# Mutating a nanobody against an archaeal DNA helicase

The target is a DNA helicase, or possibly one domain of it, from a Candidatus Woesearchaeota archaeon: MIKIKTNQRIFITGKTQSGKTNFAKYLIRQLKNYIIYDIKREYSSFGIVVHTKKEFLISLKRGYSQIVIQPNDLSKENFNEICQIIFQKLTNIMLIVDEVHKFCTKSSIPYYLNAIVTVGASLGIGFMGISQRCANVHNDILASSEYIISFYQFLDNDINKLKEFLGTEAEKLKDIEYYYFLMFSIFDKKIKFYKPIKKI

The starting binder is a 120-residue nanobody: QVQLQESGGGLVQPGGSLRLSCAASGSISSANALGWYRQAPGKQREQVATISSSGNTAYADSVKGRFTISRDNAKNTVYLQMNSLKPEDTAVYYCNAVYVGGGLDRSHSWGQGTQVTVSS

Predicted starting complex, target first:
């Protein structure tokens, strides 16, 4: 049984339909306070759904602590403004970003996303990044993660990226069944394969 | 919460250096994070550098590699070493201390600010 805390940093990756969304939902249900940046609209049932920065701010003023942002404005600038609000004003909350590779590159990351992933734990702000294309994700997201979780992978570039953090065990990811996963935990410094969690 | 006072601002030529200091009235070890912000005329206040209680740092892209935040807990002081200064760095610089409570909001202590002007 994997237990997480609100101020932790978690990265989840894997091929579409390999189990990563099911696993992310399993982890998010453990949290009292979170904001999900949900560009694929897969998390509507997890909290109050908002579409704009103004609606997000209103929801915070009204005391909501489980918020699902399904943005009308998909720009990196709008995303960074949301991260700014979280980094500058909030605590005891996790930011969850679906498709995080759409908001950064290997070499470029929005300022306030970077601040959340590198400093946020001291401010009580956690982070969960979810991506099917980990090769395109900024290294600071992976390097700052206390948990790195990968489901099935088939692209060599994604496997090679994961080898930097999970070692040669990442090569086996092309051969695992769906819903099986490889996890690194900084807390026990172990890299292990795991059986599927309960189906959702 | 501590009270904060900045010093070390001034006029400097492009390419020059300044070291900002932020003296606290009490222990900075109690703050969850310490930081430097800046505000140029007509612009929003922006974060420049942050240092956590565990020593992790974050920098704005515009200052990365040029600025260094540090802290001295024994002296209750936070520093910002600013090298290779550019006209775009001209702003009032504010020291900040952040405290995390049990709710979703956090508490801030702000300094009064110190002017940095980079001009030929």
């Amino acid at each position: 049984m994997i237990k997480i805390k609100t101020n932790q940093r978690i990265f989840i990756t894997g091929k579409t339909q390999s189990g990563k969304t099911n696993f992310a939902k399993y982890l998010i249900r453990q949290l009292k306070n979170y904001i999900i940046y949900d560009i694929k609209r897969e998390y509507s049932s997890f909290g109050i759904v908002v579409h704009t920065k103004k609606e997000f701010l209103i929801s915070l003023k009204r005391g909501y602590s489980q918020i699902v942002i399904q943005p009308n404005d998909l720009s990196k600038e709008n995303f960074n403004e949301i991260c700014q609000i979280i980094f500058q004003k909030l605590t005891n909350i996790m930011l969850i970003v679906d498709e995080v590779h759409k908001f950064c590159t290997k070499s470029s990351i929005p300022y306030y996303l970077n601040a959340i992933v590198t400093v946020g734990a001291s401010l009580g702000i956690g982070f969960m990044g979810i991506s099917q294309r980990c090769a395109n994700v900024h290294n600071d997201i992976l390097a700052s993660s206390e948990y790195i979780i990968s489901f099935y992978q088939f692209l060599d570039n994604d496997i090679n990226k994961l080898k930097e953090f999970l070692g040669t065990e990442a090569e086996k990811l092309k051969d695992i069944e769906y819903y099986y996963f490889l996890m690194f935990s900084i807390f026990d410094k172990k890299i292990k394969f795991y059986k599927p969690i309960k189906k959702i | 919460q501590v009270q904060l006072q900045e010093s070390g601002g001034g006029l400097v030529q492009p390419g020059g250096s300044l070291r900002l200091s932020c003296a606290a009235s009490g222990s900075i070890s109690s703050a969850n994070a310490l930081g430097w912000y800046r505000q140029a005329p007509g612009k929003q206040r922006e974060q420049v550098a942050t240092i956590s209680s565990s020593g992790n740092t974050a920098y704005a892209d515009s200052v990365k590699g040029r600025f260094t935040i540090s802290r001295d807990n024994a002296k209750n002081t936070v520093y910002l070493q600013m090298n290779s200064l550019k006209p775009e760095d001209t702003a009032v610089y504010y020291c900040n201390a952040v405290y995390v409570g049990g709710g979703l909001d956090r508490s801030h202590s702000w300094g009064q600010g110190t002017q940095v002007t980079v001009s030929s």

The site combines a helical face, running from target Tyr111 to Leu123, with a helix end and loop spanning Phe87 to Asn92. The nanobody's CDR1 and CDR2 meet the helical face, while CDR3 follows the loop. Numbering is sequential along each chain, without an antibody scheme.

All structures and binding effects here are computed, and none is measured. Each mutant is compared with its parent, the best design so far.

## Arginine 106 to glutamine

Can a shorter, neutral side chain replace this CDR3 arginine? Arg106 hydrogen-bonds to the backbone of target Phe87 and Gln88 and packs against Gln88, Thr91 and Leu123.

Predicted binding is much weaker, and no reliable pose emerges. In this parent, the loop may depend on arginine's reach.

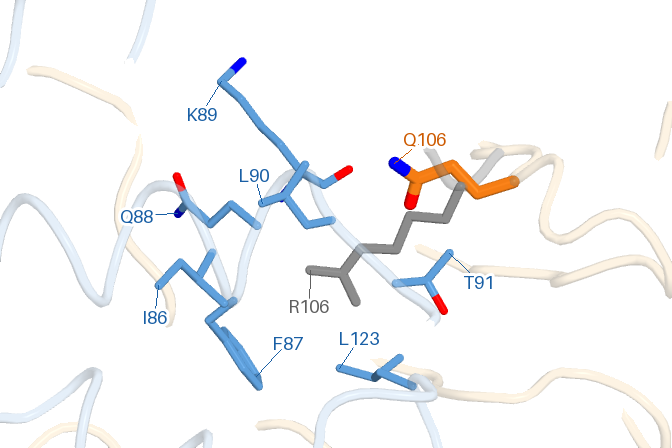
Arginine 106 (gray) to glutamine (orange), overlaid on the parent's pose, with target Phe87, Gln88 and Leu123 in blue. Here and below, any dashes link polar atoms that lie close in one sampled model; the text counts only contacts that most of the models share.

## Arginine 106 to valine

What about a small hydrophobic residue at the same contacts?

Valine is computed to be unfavorable, and the binder's placement is uncertain. Its side chain cannot hydrogen-bond, which may contribute. Arginine stays.

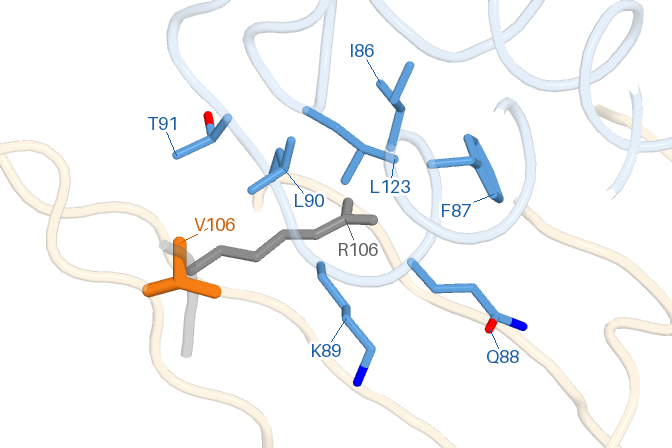
Arginine 106 to valine, overlaid on the parent's pose near target Phe87, Gln88 and Thr91.

## Aspartate 105 to tyrosine

Does an aromatic ring suit the neighboring CDR3 position? Asp105 only grazes target Lys89, Leu90 and Thr91.

Predicted binding is stronger, making this mutant the parent. Tyr105 packs against Leu90, though that contact alone need not explain the gain.

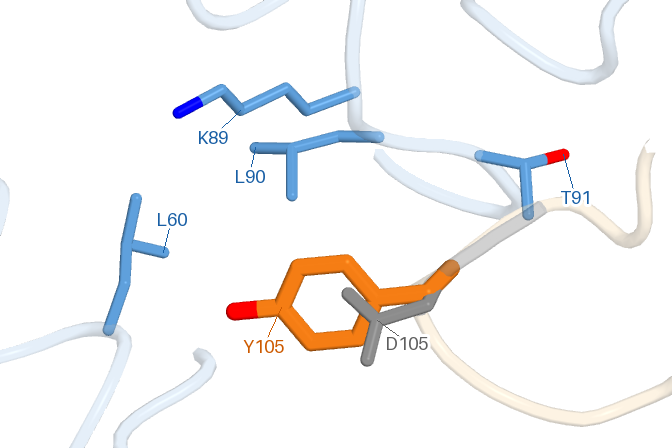
Aspartate 105 to tyrosine, with target Leu60, Lys89 and Leu90.

## Asparagine 32 to glutamine

Is there room for a longer amide in CDR1? In this parent, Asn32 makes only slight contact with target Ser122.

The mutation is predicted to be severely damaging, so it is dropped. With no dependable pose to inspect, crowding by the extra methylene is only a guess.

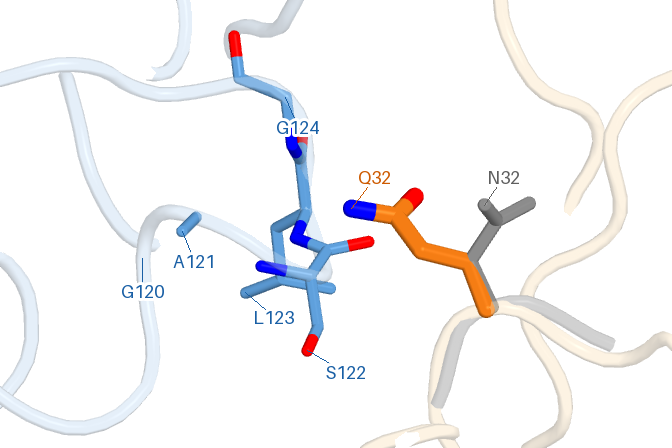
Asparagine 32 to glutamine, overlaid on the parent's pose beside target Ser122 and Leu123.

## Tyrosine 105 to glutamate

What if an acid returns here, replacing the ring that rests on target Leu90?

Glutamate is predicted to be tolerated, with no clear gain, and tyrosine stays. Glu105 merely brushes Lys89 and Thr91. Neither the ring nor the absence of charge seems essential, and the contacts leave aspartate's poorer showing unexplained.

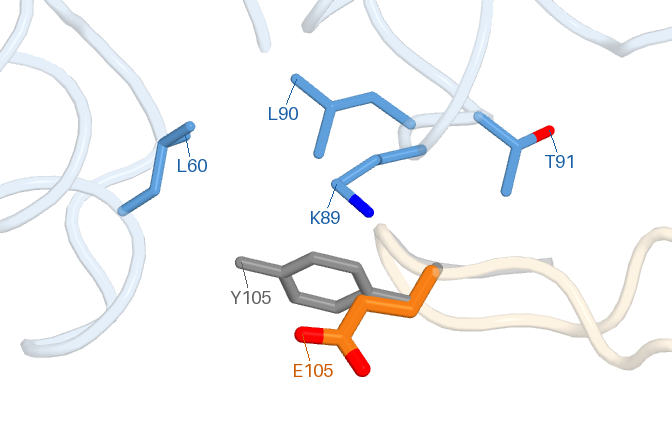
Tyrosine 105 to glutamate, near target Lys89, Leu90 and Thr91.

## Alanine 58 to isoleucine

How does CDR2 take a larger hydrophobic residue? Ala58 scarcely reaches target Val119.

The change is predicted to be advantageous and is carried forward. Ile58 lies against target Tyr111, Ala115 and Val119, and binder Ser53 gains a hydrogen bond to Ser122. Isoleucine probably covers a nonpolar patch that alanine leaves exposed.

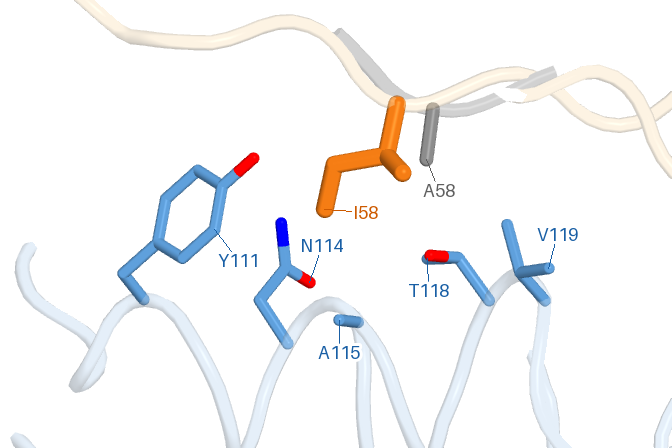
Alanine 58 to isoleucine, facing target Tyr111, Ala115 and Val119.

## Glycine 102 to serine

Can this CDR3 glycine accept a side chain? Its backbone hydrogen-bonds to target Asn92.

Predicted binding hardly changes, and glycine is kept. Ser102 preserves the bond, presumably because it needs only the main chain, although binder Arg106 loses its packing against Leu123.

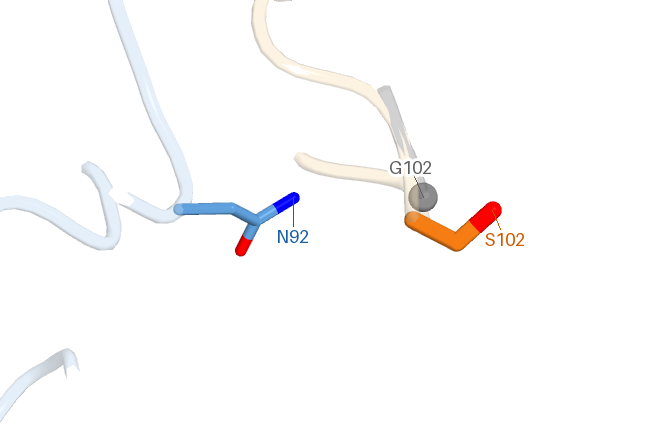
Glycine 102 to serine, beside target Asn92.

## Asparagine 32 to threonine

Would a branched hydroxyl residue serve in CDR1? Asn32 now hydrogen-bonds to the backbone of target Ser122.

Predicted binding is weaker, so the parent stands. Thr32 keeps that bond, and binder Tyr105 and Arg106 gain bonds to the backbone of target Leu60 and Lys89, respectively. However, binder Ser53 loses its bond to Ser122, hinting that the branch disturbs the local fit.

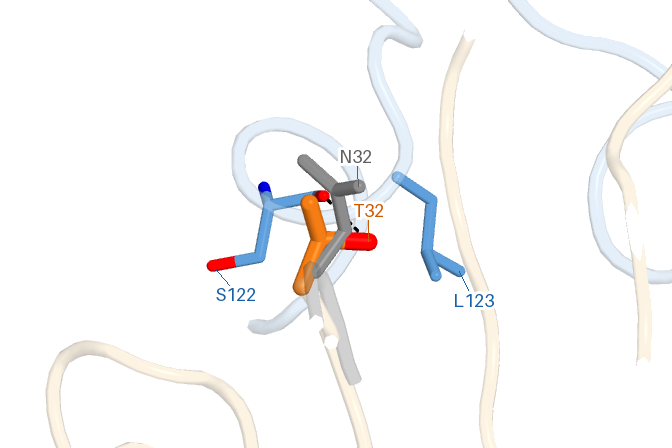
Asparagine 32 to threonine, next to target Ser122 and Leu123.

## Leucine 104 to isoleucine

Does it matter where this CDR3 side chain branches? Leu104 packs against target Asn33, Ser65 and Ile93 and pairs backbones with Thr91.

The swap is computed to be unfavorable and is discarded. Ile104 loses only Ile93 from these contacts, but binder Ala33 also leaves Leu123, and Ser53 loses its Ser122 bond. The Leu60 and Lys89 bonds seen in the previous mutant reappear without compensating. Branching nearer the backbone may shift how the binder sits.

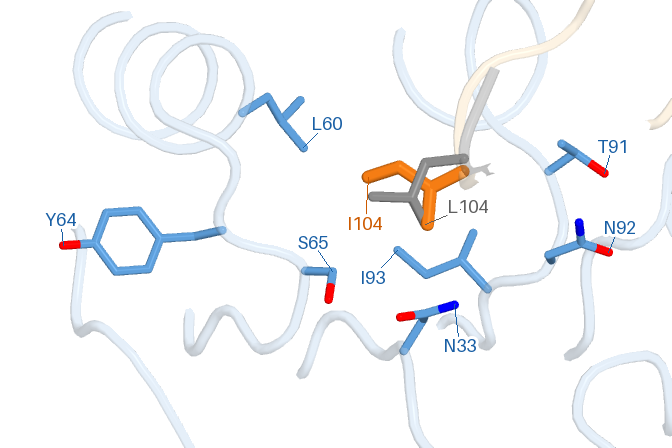
Leucine 104 to isoleucine, among target Asn33, Ser65, Thr91 and Ile93.

## Leucine 104 to phenylalanine

How does a ring fare in leucine's place against target Asn33, Ser65 and Ile93?

Phenylalanine is predicted to be damaging, and leucine remains. Phe104 retains Ser65, Ile93 and the Thr91 pairing, but trades Asn33 for Leu60 and Leu90. Binder Ala33 again loses Leu123, suggesting that shape here affects the fit farther away.

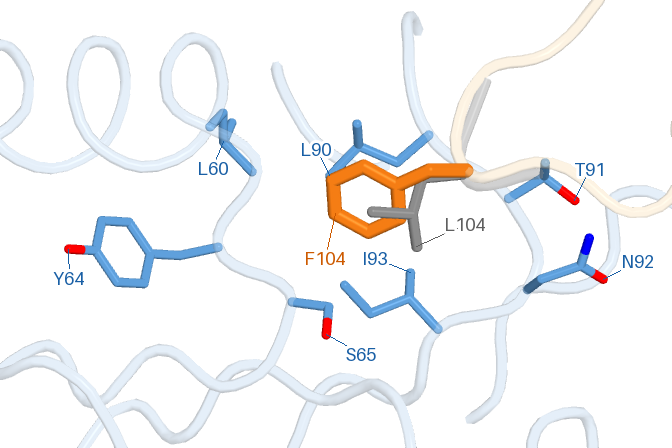
Leucine 104 to phenylalanine, among target Leu60, Ser65, Leu90 and Ile93.

## Glycine 102 to proline

What happens when a rigid residue replaces the glycine bonded to target Asn92?

Proline is computed to be neutral and is not adopted. The backbone bond survives. Since proline lacks an amide hydrogen, the carbonyl oxygen probably makes it.

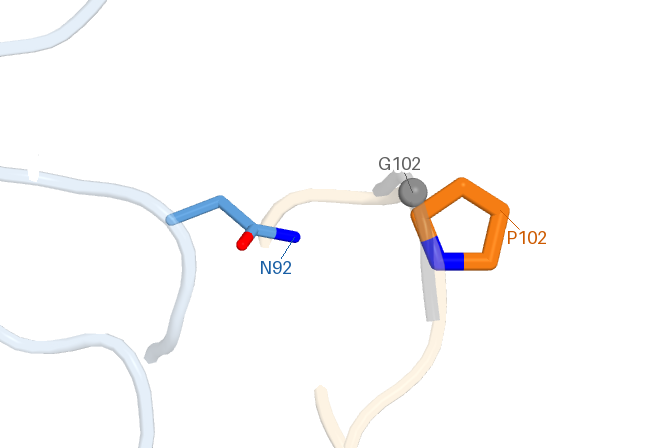
Glycine 102 to proline, beside target Asn92.

## Arginine 106 to glutamine, with Ile58 and Tyr105

Does the first mutation behave the same way in the current parent? Arg106 still bonds to the backbone of target Phe87 and Gln88, and packs against Gln88, Leu90, Thr91 and Leu123.

Predicted binding is much stronger, and the mutant becomes the parent. Gln106 hydrogen-bonds to the backbone of Phe87 and Leu90, packs along Gln88 to Leu90, and pairs backbones with Lys89. Binder Tyr105 and His108 gain bonds to the backbone of target Leu60 and Gln88, respectively.

The shorter amide likely lets CDR3 settle closer once the rest of the interface supports it. Whether that takes Ile58, Tyr105 or both is unresolved.

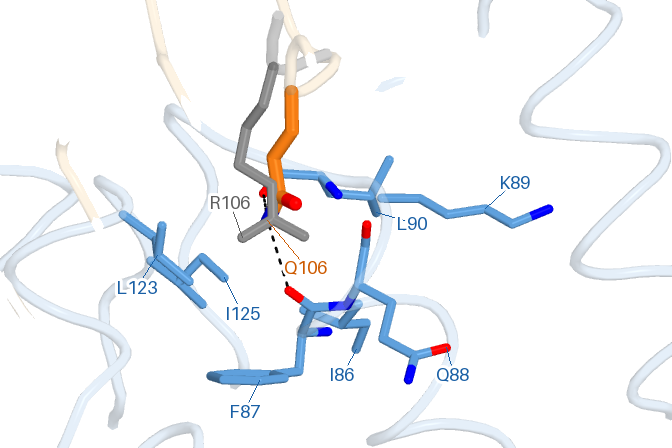
Arginine 106 to glutamine, alongside target Phe87, Gln88, Lys89 and Leu90.

## Tyrosine 105 to isoleucine

Can an aliphatic residue stand in for tyrosine, which now bonds to target Leu60's backbone and packs against Leu90?

Isoleucine is predicted to be tolerated, but tyrosine is retained. Ile105 only skims Lys89 to Thr91, while binder Gln47 picks up Tyr111 and Leu104 picks up Asn92. Tyrosine's contacts again appear dispensable.

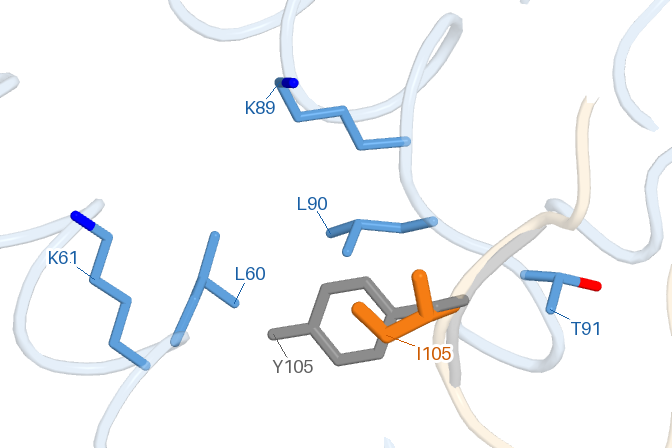
Tyrosine 105 to isoleucine, near target Leu60, Lys89 and Leu90.

## Threonine 57 to serine

Does a methyl group matter on this CDR2 residue, which hardly contacts target Val119?

Predicted binding is essentially unchanged, and threonine stays. Ser57 is equally peripheral, so the methyl probably contributes little.

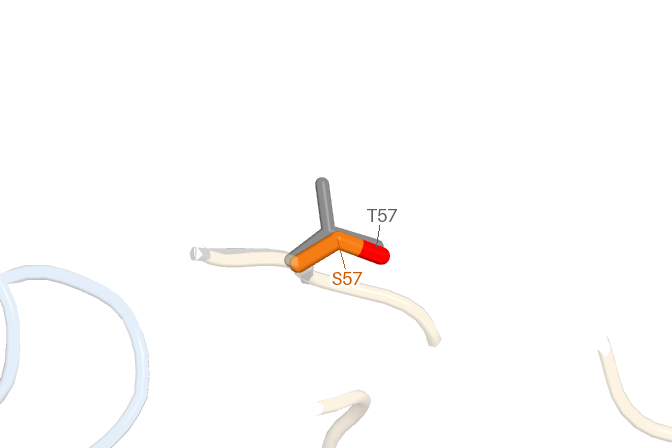
Threonine 57 to serine, with no target residue close enough to show.

## Asparagine 32 to serine

Could a smaller polar residue take over Asn32's bond to the backbone of target Ser122?

The mutation is predicted to be tolerated, leaving the parent in place. Ser32 keeps the bond and touches Leu123, and binder Gln47 meets Tyr111. Together with glutamine and threonine, this suggests a preference for short polar side chains without a beta branch.

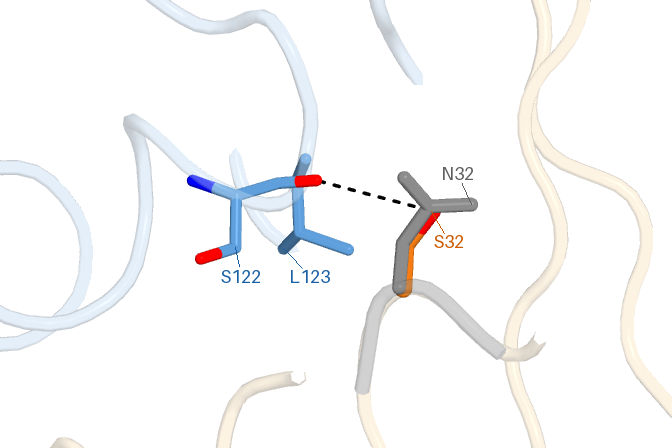
Asparagine 32 to serine, next to target Ser122 and Leu123.

## What this target wants

The best design carries alanine 58 to isoleucine, aspartate 105 to tyrosine and arginine 106 to glutamine. Its interface is confidently modelled, and its predicted binding is much stronger than the starting design's.

Its sequence is: QVQLQESGGGLVQPGGSLRLSCAASGSISSANALGWYRQAPGKQREQVATISSSGNTIYADSVKGRFTISRDNAKNTVYLQMNSLKPEDTAVYYCNAVYVGGGLYQSHSWGQGTQVTVSS

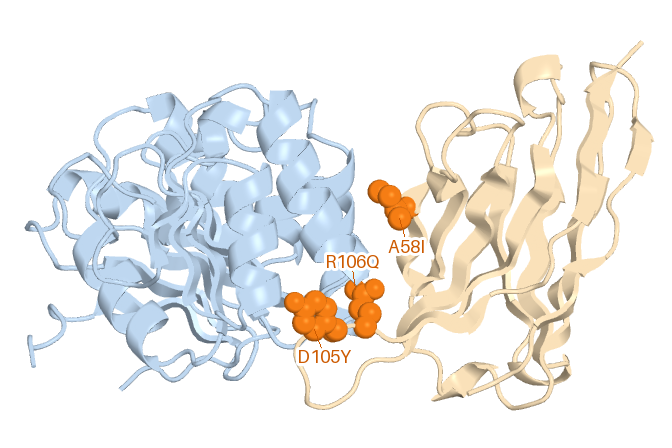
The final complex, with the target pale blue, the binder pale orange and the mutated side chains as orange spheres.

On the helical face, the predictions favor hydrophobic cover: binder Ile58 over target Tyr111, Ala115 and Val119, with binder Ala33, Val98 and Val100 against Leu123. Near target Ser122, they favor asparagine or serine at binder position 32 and disfavor glutamine and threonine.

Along the target loop, they favor hydrogen bonds involving the backbone, with binder glycines 101 to 103 meeting Asn92, Leu104 pairing with Thr91, and Gln106 and His108 engaging the stretch from Phe87 to Leu90. Binder position 104 prefers leucine to isoleucine or phenylalanine. Positions 57, 102 and 105 are more forgiving, although aspartate fares worse than tyrosine at 105.

At binder position 106, valine is disfavored in the starting background, the only one in which it is tried. Glutamine is disfavored there too, yet strongly favored alongside Ile58 and Tyr105, so its predicted value depends on the rest of the binder.